# Side-chain swaps in a minibinder against pyrimidine 5'-nucleotidase

The target was pyrimidine 5'-nucleotidase from Betaproteobacteria.

Target sequence: MRFLADACFAIQKSKVRPVAWIFDFDNTLFASGREIFPLINEKMTRYIEQHLCVDRDEANRLRKLYWDQYGATMTGLVRHHDIDAEHFLEKTHDIGDLSGFVYRSSRLMQLLRNISGKKFIFSNSPAAYLKEMLKLLGIGRYITDAFSIESTNMNPKPSAIGFRKLLKNHNLNASQCVMVEDSLVNLVTAKRLGMKTVWVARNSKRMSWIDARASHLY

Starting binder sequence: MKKAILKFTFKTEKDRKEYRKFVDEVKKYIAVEVLKETKKTVTILVPSDNKMVLYAGIADLPDATRERLN

The predicted pose of the binder on its target:
């Protein structure tokens, strides 16, 4: 078993100590794919059915197509169907009380407390969702800044726009940063910018450009 | 090893050239072979488990499209 903490400590003990850690949130610090993402994806499908007047099969096809092409379904809907990004995010992330889905982890808190350097969240999710999740997880005090989809002016990862904005806002040199992510496409952007890369995936494979791997969060 | 054949189509030759720079950079890390290149297209052979890496190269090229041929 390869836990996230082991991968992060391995990077920290290498020849150059990181100044900053940039964490994806969903499926990287919290297992959002279990209960939260199914609810959001259903609301996305319903939103597309209603606003584009298509059946469920076509709505699901577009949702997946735009996610595959742009890294976020919202981007394709905005670009190709003139969907209002803020309205889409509001309607698709209205999934009720999050406290029933969230559990605190002493291992996550221990990881964040024990790695050195500044810790950032960089997520394609909305700011309101991230704020509530960080509150419920009790980890906000370890986080220097949380970059949401709004923080990037609606330019989600793997676009380099948000990466560069985060680096600029915090006077960070990419070569002193570690990107921790579950998505290979997002890690490619991080690597191209000069960051070290940690890949979190259950079936992660060895790749020469991935500096460390983890198969488990906690 | 299972391989994917990916065709990328671009609106302009400028975009295709920009994507080709990305492919040349990625070749340093993964096994990629350019099978065919035209003014507005690039066709690439890549291990299937690395195909998402090549999709990352069109993230900032919104008029680009991709198609798996196999």
């Amino acid at each position: 078993m390869r836990f996230l903490a082991d991968a992060c400590f391995a990077i920290q003990k290498s020849k150059v100590r990181p100044v900053a850690w940039i964490f994806d949130f969903d499926n990287t610090l919290f297992a959002s794919g279990r209960e939260i993402f199914p609810l959001i994806n259903e609301k996305m499908t319903r939103y597309i059915e209603q606003h584009l007047c298509v059946d469920r099969d076509e709505a699901n096809r577009l949702r997946k197509l735009y996610w595959d092409q742009y890294g976020a379904t919202m981007t394709g809907l905005v670009r190709h169907h003139d969907i209002d990004a803020e309205h889409f995010l509001e309607k698709t992330h209205d999934i009720g009380d999050l406290s029933g889905f969230v559990y605190r982890s002493s291992r996550l808190m221990q990881l964040l407390r024990n790695i050195s350097g500044k810790k950032f969240i960089f997520s394609n999710s909305p700011a309101a969702y991230l704020k509530e999740m960080l509150k419920l997880l009790g980890i906000g005090r370890y986080i220097t800044d949380a970059f949401s989809i709004e923080s990037t002016n609606m330019n989600p990862k793997p676009s380099a726009i948000g990466f560069r904005k985060l680096l600029k806002n915090h006077n960070l040199n990419a070569s002193q940063c570690v990107m921790v992510e579950d998505s290979l496409v997002n890690l490619v952007t991080a690597k191209r910018l000069g960051m070290k890369t940690v890949w979190v995936a259950r079936n992660s494979k060895r790749m020469s450009w991935i500096d460390a791997r983890a198969s488990h969060l906690y | 090893m299972k391989k994917a054949i990916l065709k990328f189509t671009f609106k302009t030759e400028k975009d295709r050239k920009e994507y080709r720079k990305f492919v040349d950079e990625v070749k340093k890390y993964i096994a990629v072979e350019v099978l065919k290149e035209t003014k507005k297209t690039v066709t690439i052979l890549v291990p299937s488990d690395n195909k998402m890496v090549l999709y990352a190269g069109i993230a900032d090229l919104p008029d680009a499209t991709r198609e798996r041929l196999n």

All structures and effects described here are model predictions, and none has been checked by experiment.

## 1. V53L

Predicted affinity decreased with V53L, and the starting design remained the template. Val53, in the binder's second helix, had rested against target Val188 and Trp209. Leucine kept the hydrophobic character and added a carbon, but this variant could not be placed reliably on the target, so the cause of the loss was unclear.

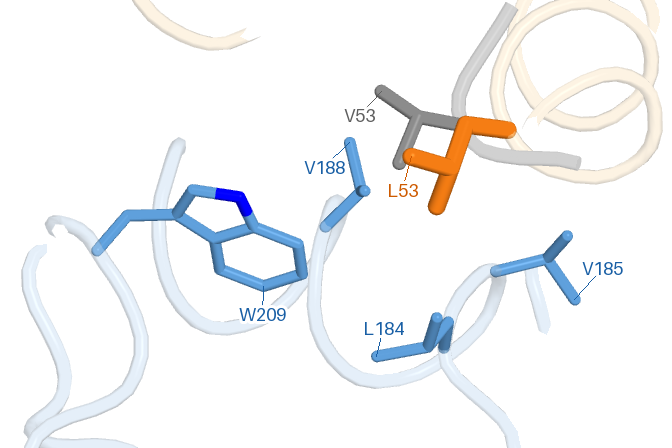
V53L near target Leu184, Val185, Val188 and Trp209, with the old side chain in gray, the new one in orange and target residues in blue. Here and below, any dashes link polar atoms that lie close in one sampled model; the description keeps to bonds found in a majority of the models.

## 2. D49L + V53L

This pair was expected to hurt binding and was not kept. Binder Asp49, in a loop, had formed a salt bridge with target Lys205, which leucine cannot do. The binding mode was again uncertain. Because V53L had already been unfavorable alone, the loss could not be assigned to the missing charge.

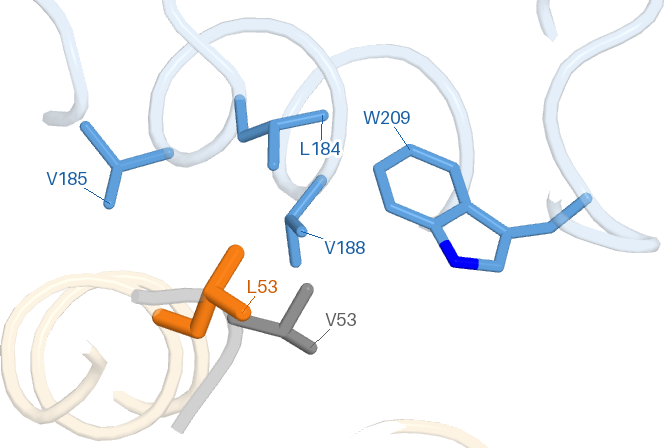
V53L beside target Leu184, Val185, Val188 and Trp209.

## 3. D60H

D60H was predicted to be deleterious, leaving the template unchanged. Binder Asp60, in the loop after the second helix, had lain against target Ser159 and hydrogen-bonded to it. The variant gave no dependable model of the complex, but a bulkier, mostly uncharged ring may have been a poor substitute for the compact carboxylate.

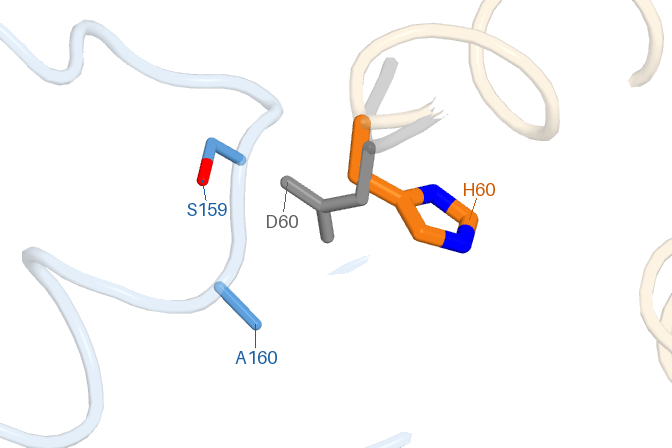
D60H near target Ser159 and Ala160, with the variant laid onto the earlier design's pose.

## 4. N50M + V53L

Predicted affinity increased sharply with N50M + V53L, and this variant became the template. Binder Asn50, in a loop, had only grazed target Met207, whereas the longer, nonpolar Met50 settled against it. Binder Leu53 covered target Leu184, Val185 and Val188, where valine had met Val188 and Trp209.

Nearby, binder Met52 and Ala56 left target Val185, and Met52 met target Asp68 instead. Binder Tyr29 lost a backbone hydrogen bond with target Ser208. Since V53L alone had been unfavorable, Met50 made the difference, perhaps by anchoring an arrangement in which the leucine fitted. N50M was not tried alone, so whether Leu53 added anything remained unknown.

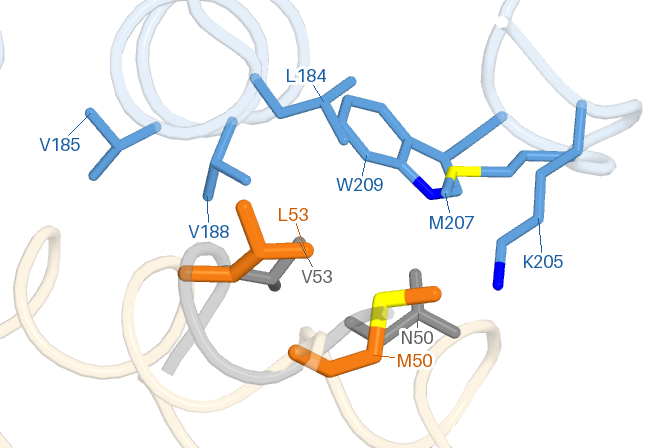
N50M and V53L among target Leu184, Val185, Val188, Lys205, Met207 and Trp209.

## 5. D49L

The predicted effect of D49L was strongly negative, and the template kept Asp49. The new leucine found a hydrophobic partner in target Leu184, but the salt bridge with target Lys205 disappeared, as did the contact between binder Met50 and target Met207. The charge pair may therefore have also helped position the neighboring methionine.

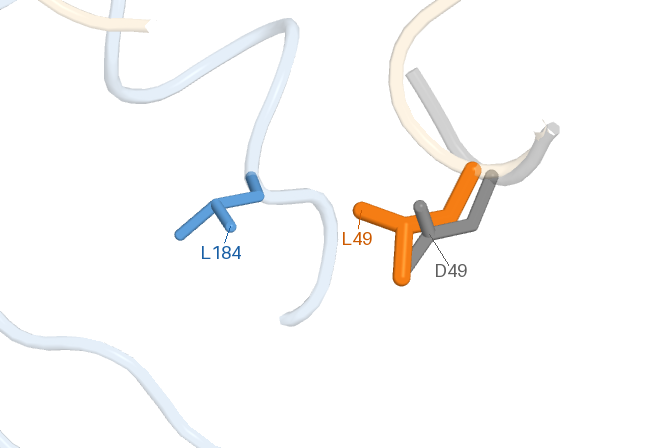
D49L beside target Leu184, with the old binder laid onto the new pose.

## 6. R68E

R68E was expected to hurt binding severely and was dropped. Binder Arg68, in the fourth strand, had no persistent contact with the target, yet reversing its charge left the placement of the binder uncertain. The contacts did not explain this result; an effect on the binder's fold or overall charge was possible.

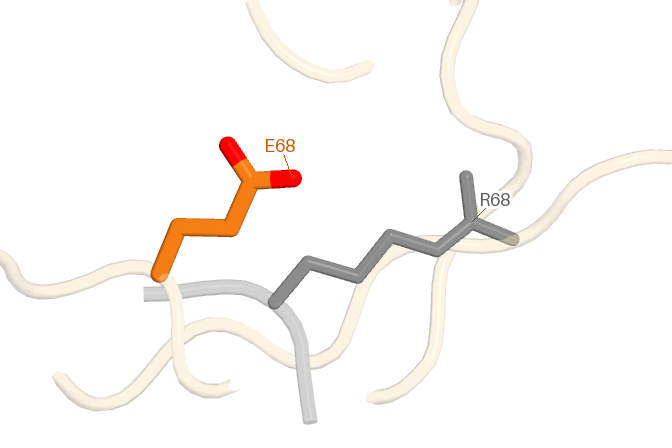
R68E, with no target residue close enough to be drawn.

## 7. F22Y

Predicted affinity fell steeply with F22Y, so the template stood. Phe22, in the binder's first helix, had lain against target Val188 and Arg192. Tyrosine added only a hydroxyl, but the complex could no longer be modelled reliably. The site may have lacked either room or a hydrogen-bonding partner for that group.

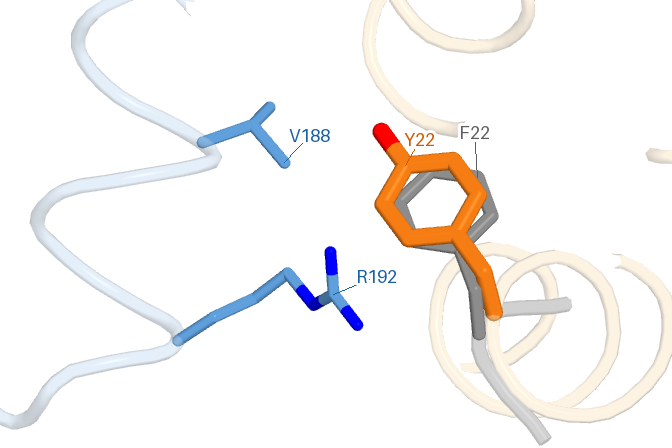
F22Y next to target Val188 and Arg192.

## 8. Y29F + P62R

Together, these swaps were predicted to be deleterious, and neither was kept. In the binder's first helix, Phe29 preserved the tyrosine's contact with target Trp209 and also reached target Lys191. Binder Pro62, in a loop, had brushed target Arg79, while Arg62 found no lasting partner.

Binder Ala56 moved from target Val188 to Pro158, and binder Arg66 came against target Gln69. Losing proline's rigidity or placing a positive charge near target Arg79 could have been costly, but the two swaps were not separated.

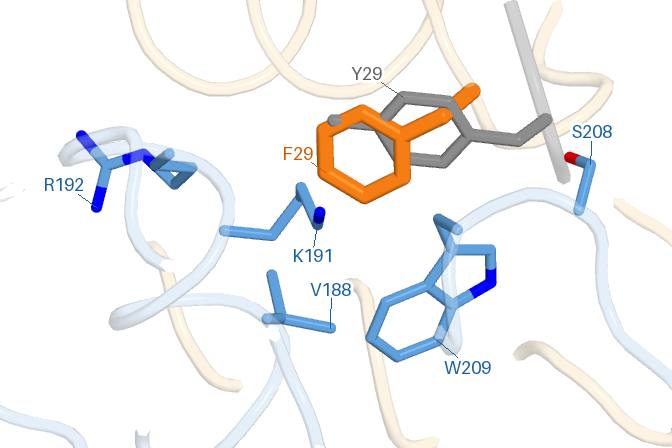
Y29F with target Val188, Lys191, Arg192, Ser208 and Trp209.

## 9. F22Q + M50D

F22Q + M50D had a large negative predicted effect and was discarded. Both swaps put polar groups where the binder had made nonpolar contacts: Phe22 with target Val188 and Arg192, and Met50 with target Met207. No well-defined binding mode emerged, and either swap could have been responsible.

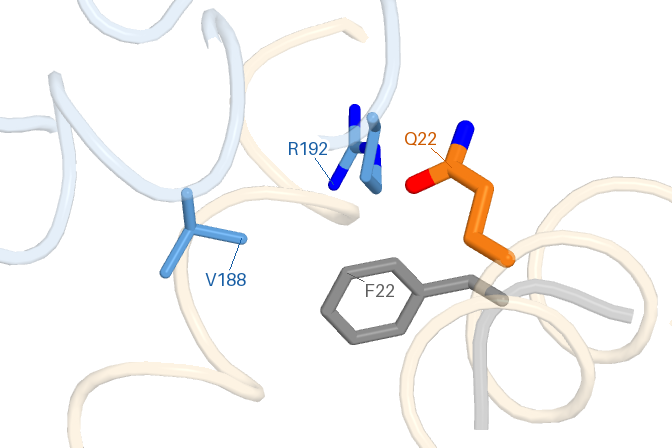
F22Q near target Val188 and Arg192.

## 10. Y29F + D60S

Predicted affinity decreased greatly with this pair, and the template was retained. Binder Tyr29 had touched target Trp209, while binder Asp60 had hydrogen-bonded to target Ser159 and the backbone of Ala160. Serine is shorter and uncharged and may have been unable to maintain those bonds. However, the variant's position was unresolved, and Y29F could also have contributed.

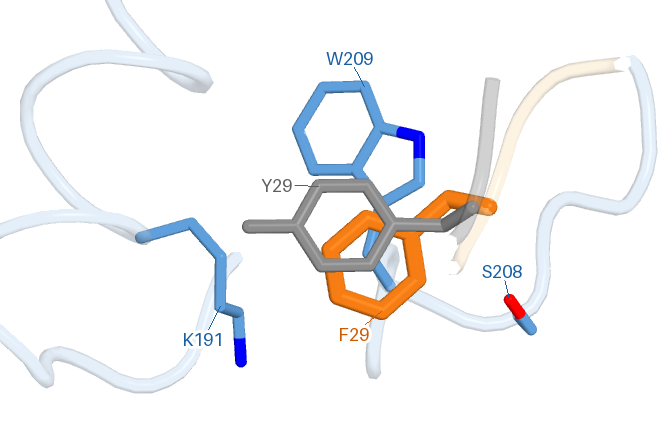
Y29F beside target Lys191, Ser208 and Trp209.

## 11. E25Q + D60F

These swaps were expected to hurt binding considerably and were not adopted. Glu25, in the binder's first helix, had lain along target Arg192 and formed a salt bridge with it, which neutral glutamine cannot reproduce. At binder position 60, phenylalanine offered no side-chain hydrogen bonds to target Ser159 or Ala160. The modelled complex was unreliable, and the cost of each swap was unknown.

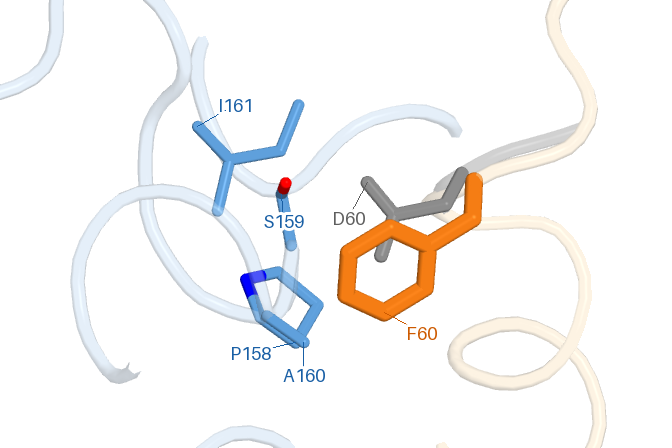
D60F near target Pro158, Ser159, Ala160 and Ile161, with the variant laid onto the earlier design's pose.

## 12. F22W

F22W was predicted to be highly deleterious, and the template kept Phe22. Tryptophan preserved the aromatic character, yet the binder no longer took up a clear position on the target. Together with F22Y, this suggested that the space beside target Val188 and Arg192 suited a plain phenyl ring and tolerated little enlargement.

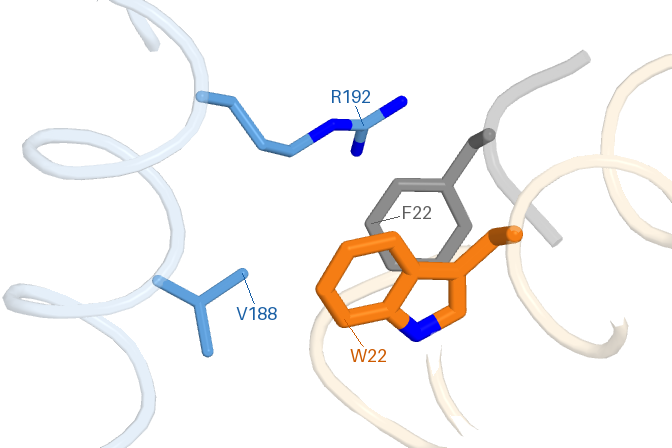
F22W alongside target Val188 and Arg192.

## 13. F22V + L53Y

The predicted effect of F22V + L53Y was strongly negative, so both swaps were dropped. Binder Phe22 and Leu53 had shared target Val188, with Leu53 also covering Leu184 and Val185. Valine may have left a gap, and tyrosine may have crowded this aliphatic patch. Without a trustworthy model of the complex, neither explanation could be confirmed.

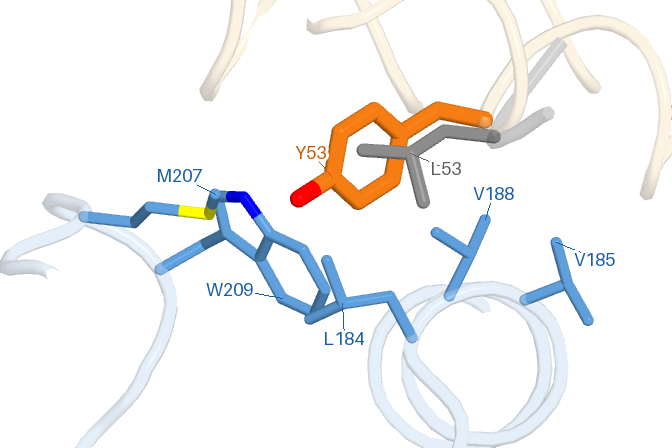
L53Y among target Leu184, Val185, Val188, Met207 and Trp209.

## 14. N70I

N70I was predicted to be roughly neutral and was not carried forward. Neither asparagine nor isoleucine at the binder's C-terminus made a sustained contact with the target, so the added hydrophobic surface had no partner. Binder Tyr29 gained a contact with target Lys191, without evident benefit.

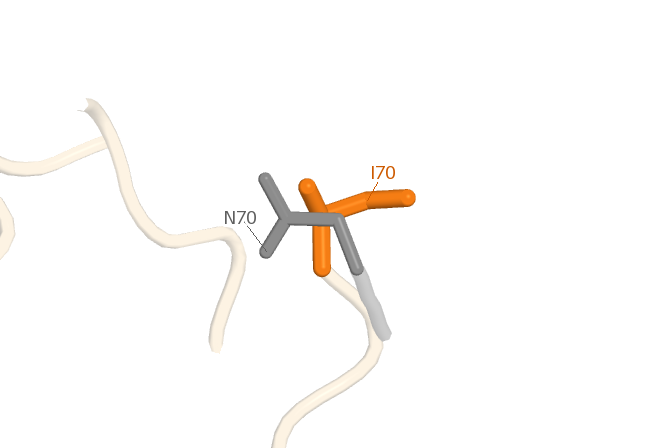
N70I, with no target residue near enough to be shown.

## 15. R66M

Predicted affinity increased with R66M, which joined N50M and V53L in the template. Arg66, in the binder's fourth strand, had formed a salt bridge with target Asp68 in the starting design, but by this stage it only skimmed target Leu65, Asp68 and Gln69. Met66 lay against target Tyr70 and made a backbone hydrogen bond with Gln69.

The binder's second helix also changed partners. Lys51 formed a salt bridge with target Asp68, Met52 lost its contact with that residue, and Tyr55 came against target Tyr70 and Thr75. A flexible, nonpolar side chain probably suited the target's tyrosine ring, and removing the arginine may have left Asp68 more available to the binder's lysine.

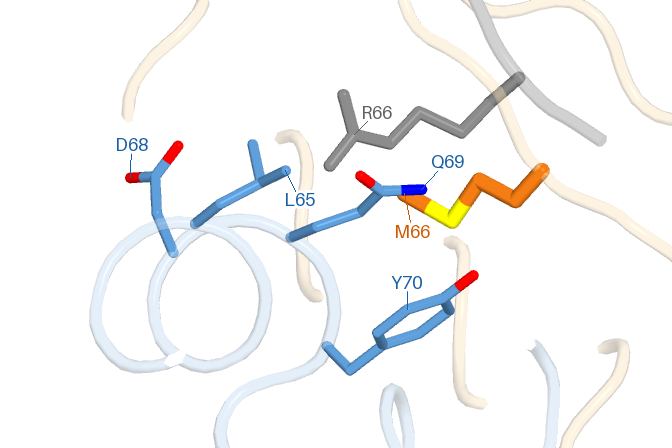
R66M with target Leu65, Asp68, Gln69 and Tyr70.

## 16. Y55F + D60A

This combination was expected to hurt binding greatly and was set aside. Binder Tyr55 had contacted target Tyr70, Thr75, Arg79 and Pro158 and hydrogen-bonded to Arg79; Phe55 retained only Tyr70. Binder Asp60 had touched target Ser159 and Ile161 and hydrogen-bonded to Ser159 and the Ala160 backbone, whereas Ala60 held no stable contact.

The binder shifted, and its Glu25 and Asp49 lost their salt bridges with target Arg192 and Lys205. The removed polar groups may have helped fix its orientation, although their separate roles were not resolved.

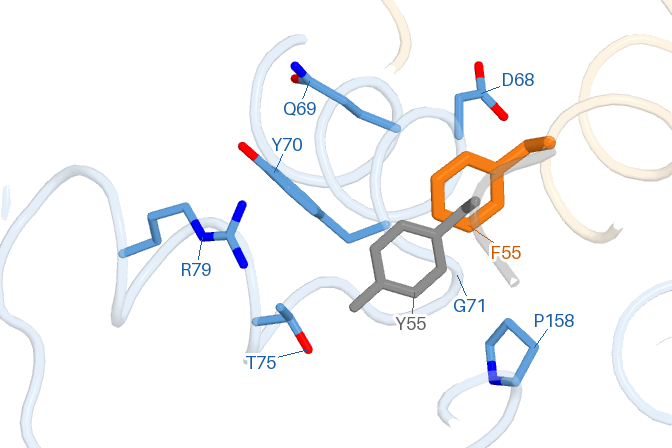
Y55F amid target Asp68, Gln69, Tyr70, Gly71, Thr75, Arg79 and Pro158.

## 17. F22Q + K51L

Predicted affinity dropped sharply with F22Q + K51L, and the template was unchanged. Binder Gln22 lost the phenyl ring's contact with target Val188 and scarcely reached Arg192. Binder Leu51 gave up the salt bridge with target Asp68 and found no replacement.

The binder moved, separating its Glu25 from target Arg192 and its Tyr29 from target Trp209. New contacts from binder Met52, Leu53 and Tyr55 to target Val188, Arg192 and Gln69, respectively, evidently did not compensate. Either swap could have driven the loss.

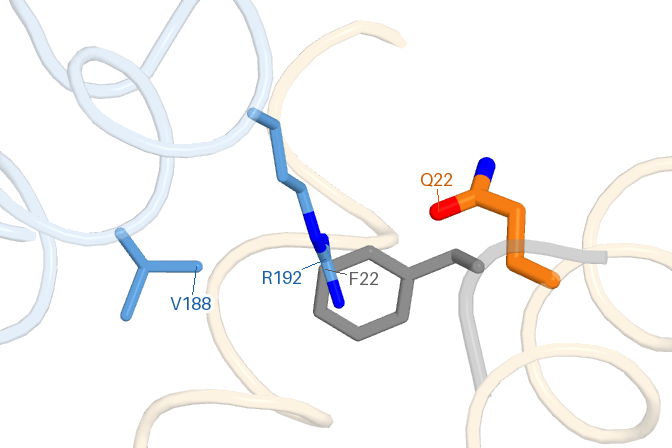
F22Q beside target Val188 and Arg192.

## 18. D60L

D60L was predicted to be strongly deleterious and was not kept. Leucine resembles aspartate in shape but cannot accept side-chain hydrogen bonds. Binder Leu60 left the target's Ser159–Ile161 segment and lay against target Arg192 and Leu193 in a displaced complex.

Binder Phe22 and Glu25 both lost target Arg192. Glu25 instead hydrogen-bonded to target Ser208, while binder Tyr29 met target Met207 and the Ser208 backbone. This single swap supported the inference that the Asp60 carboxylate helped hold the whole binder in register.

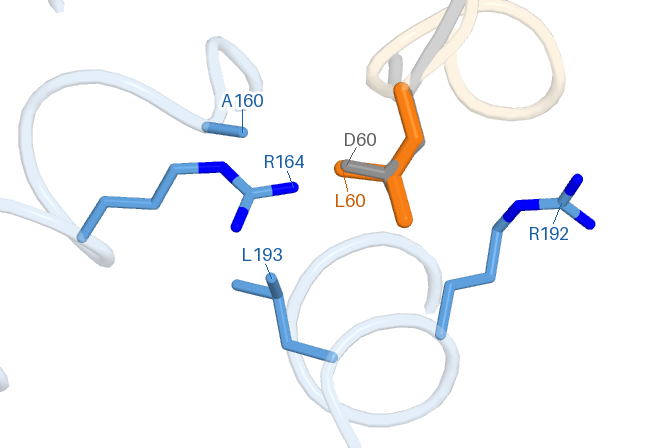
D60L with target Ala160, Arg164, Arg192 and Leu193, the old binder laid onto the new pose.

## Final design and target preferences

The best design was variant 15, carrying N50M + V53L + R66M. Its predicted affinity was far higher than that of the starting design, and its interface was modelled with confidence.

Final binder sequence: MKKAILKFTFKTEKDRKEYRKFVDEVKKYIAVEVLKETKKTVTILVPSDMKMLLYAGIADLPDATMERLN

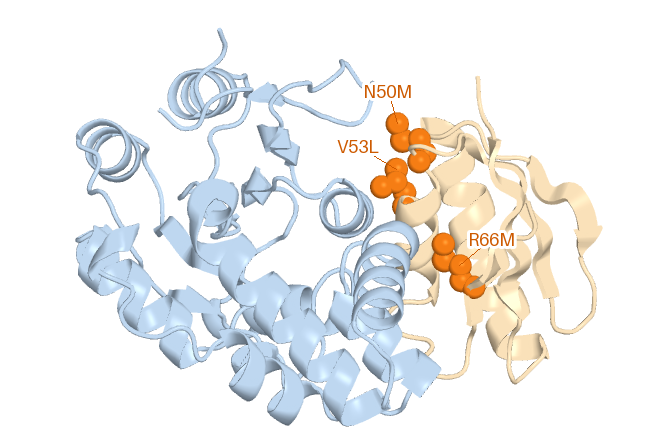
The final complex, with the target in pale blue, the binder in pale orange and side chains that differ from the start as orange spheres.

The predictions favored closely fitted nonpolar side chains on the binder: Phe22 against target Val188 and Arg192, Met50 against target Met207, and Met66 against target Tyr70. Binder Leu53 suited target Leu184, Val185 and Val188, but was favorable only in the company of Met50.

They also favored specific polar anchors. Binder Asp60 hydrogen-bonded to target Ser159 and Ala160, and every variant that replaced it fared worse. Binder Asp49 supplied an acidic partner for target Lys205. Support was less direct for binder Glu25 opposite target Arg192, Lys51 opposite target Asp68, and the aromatic Tyr29 and Tyr55 at target Trp209 and Arg79, because these were changed only in pairs. The binder's backbone at Ile58, Leu61 and Ala64 also hydrogen-bonded to target Arg79.

The predictions argued against enlarging binder Phe22, trading Asp49 or Asp60 for a hydrophobic residue, or reversing the charge of binder Arg68. Added hydrophobicity was expected to help where it met a nonpolar target surface in place of a weak contact, and to hurt where it displaced an established salt bridge or side-chain hydrogen bond.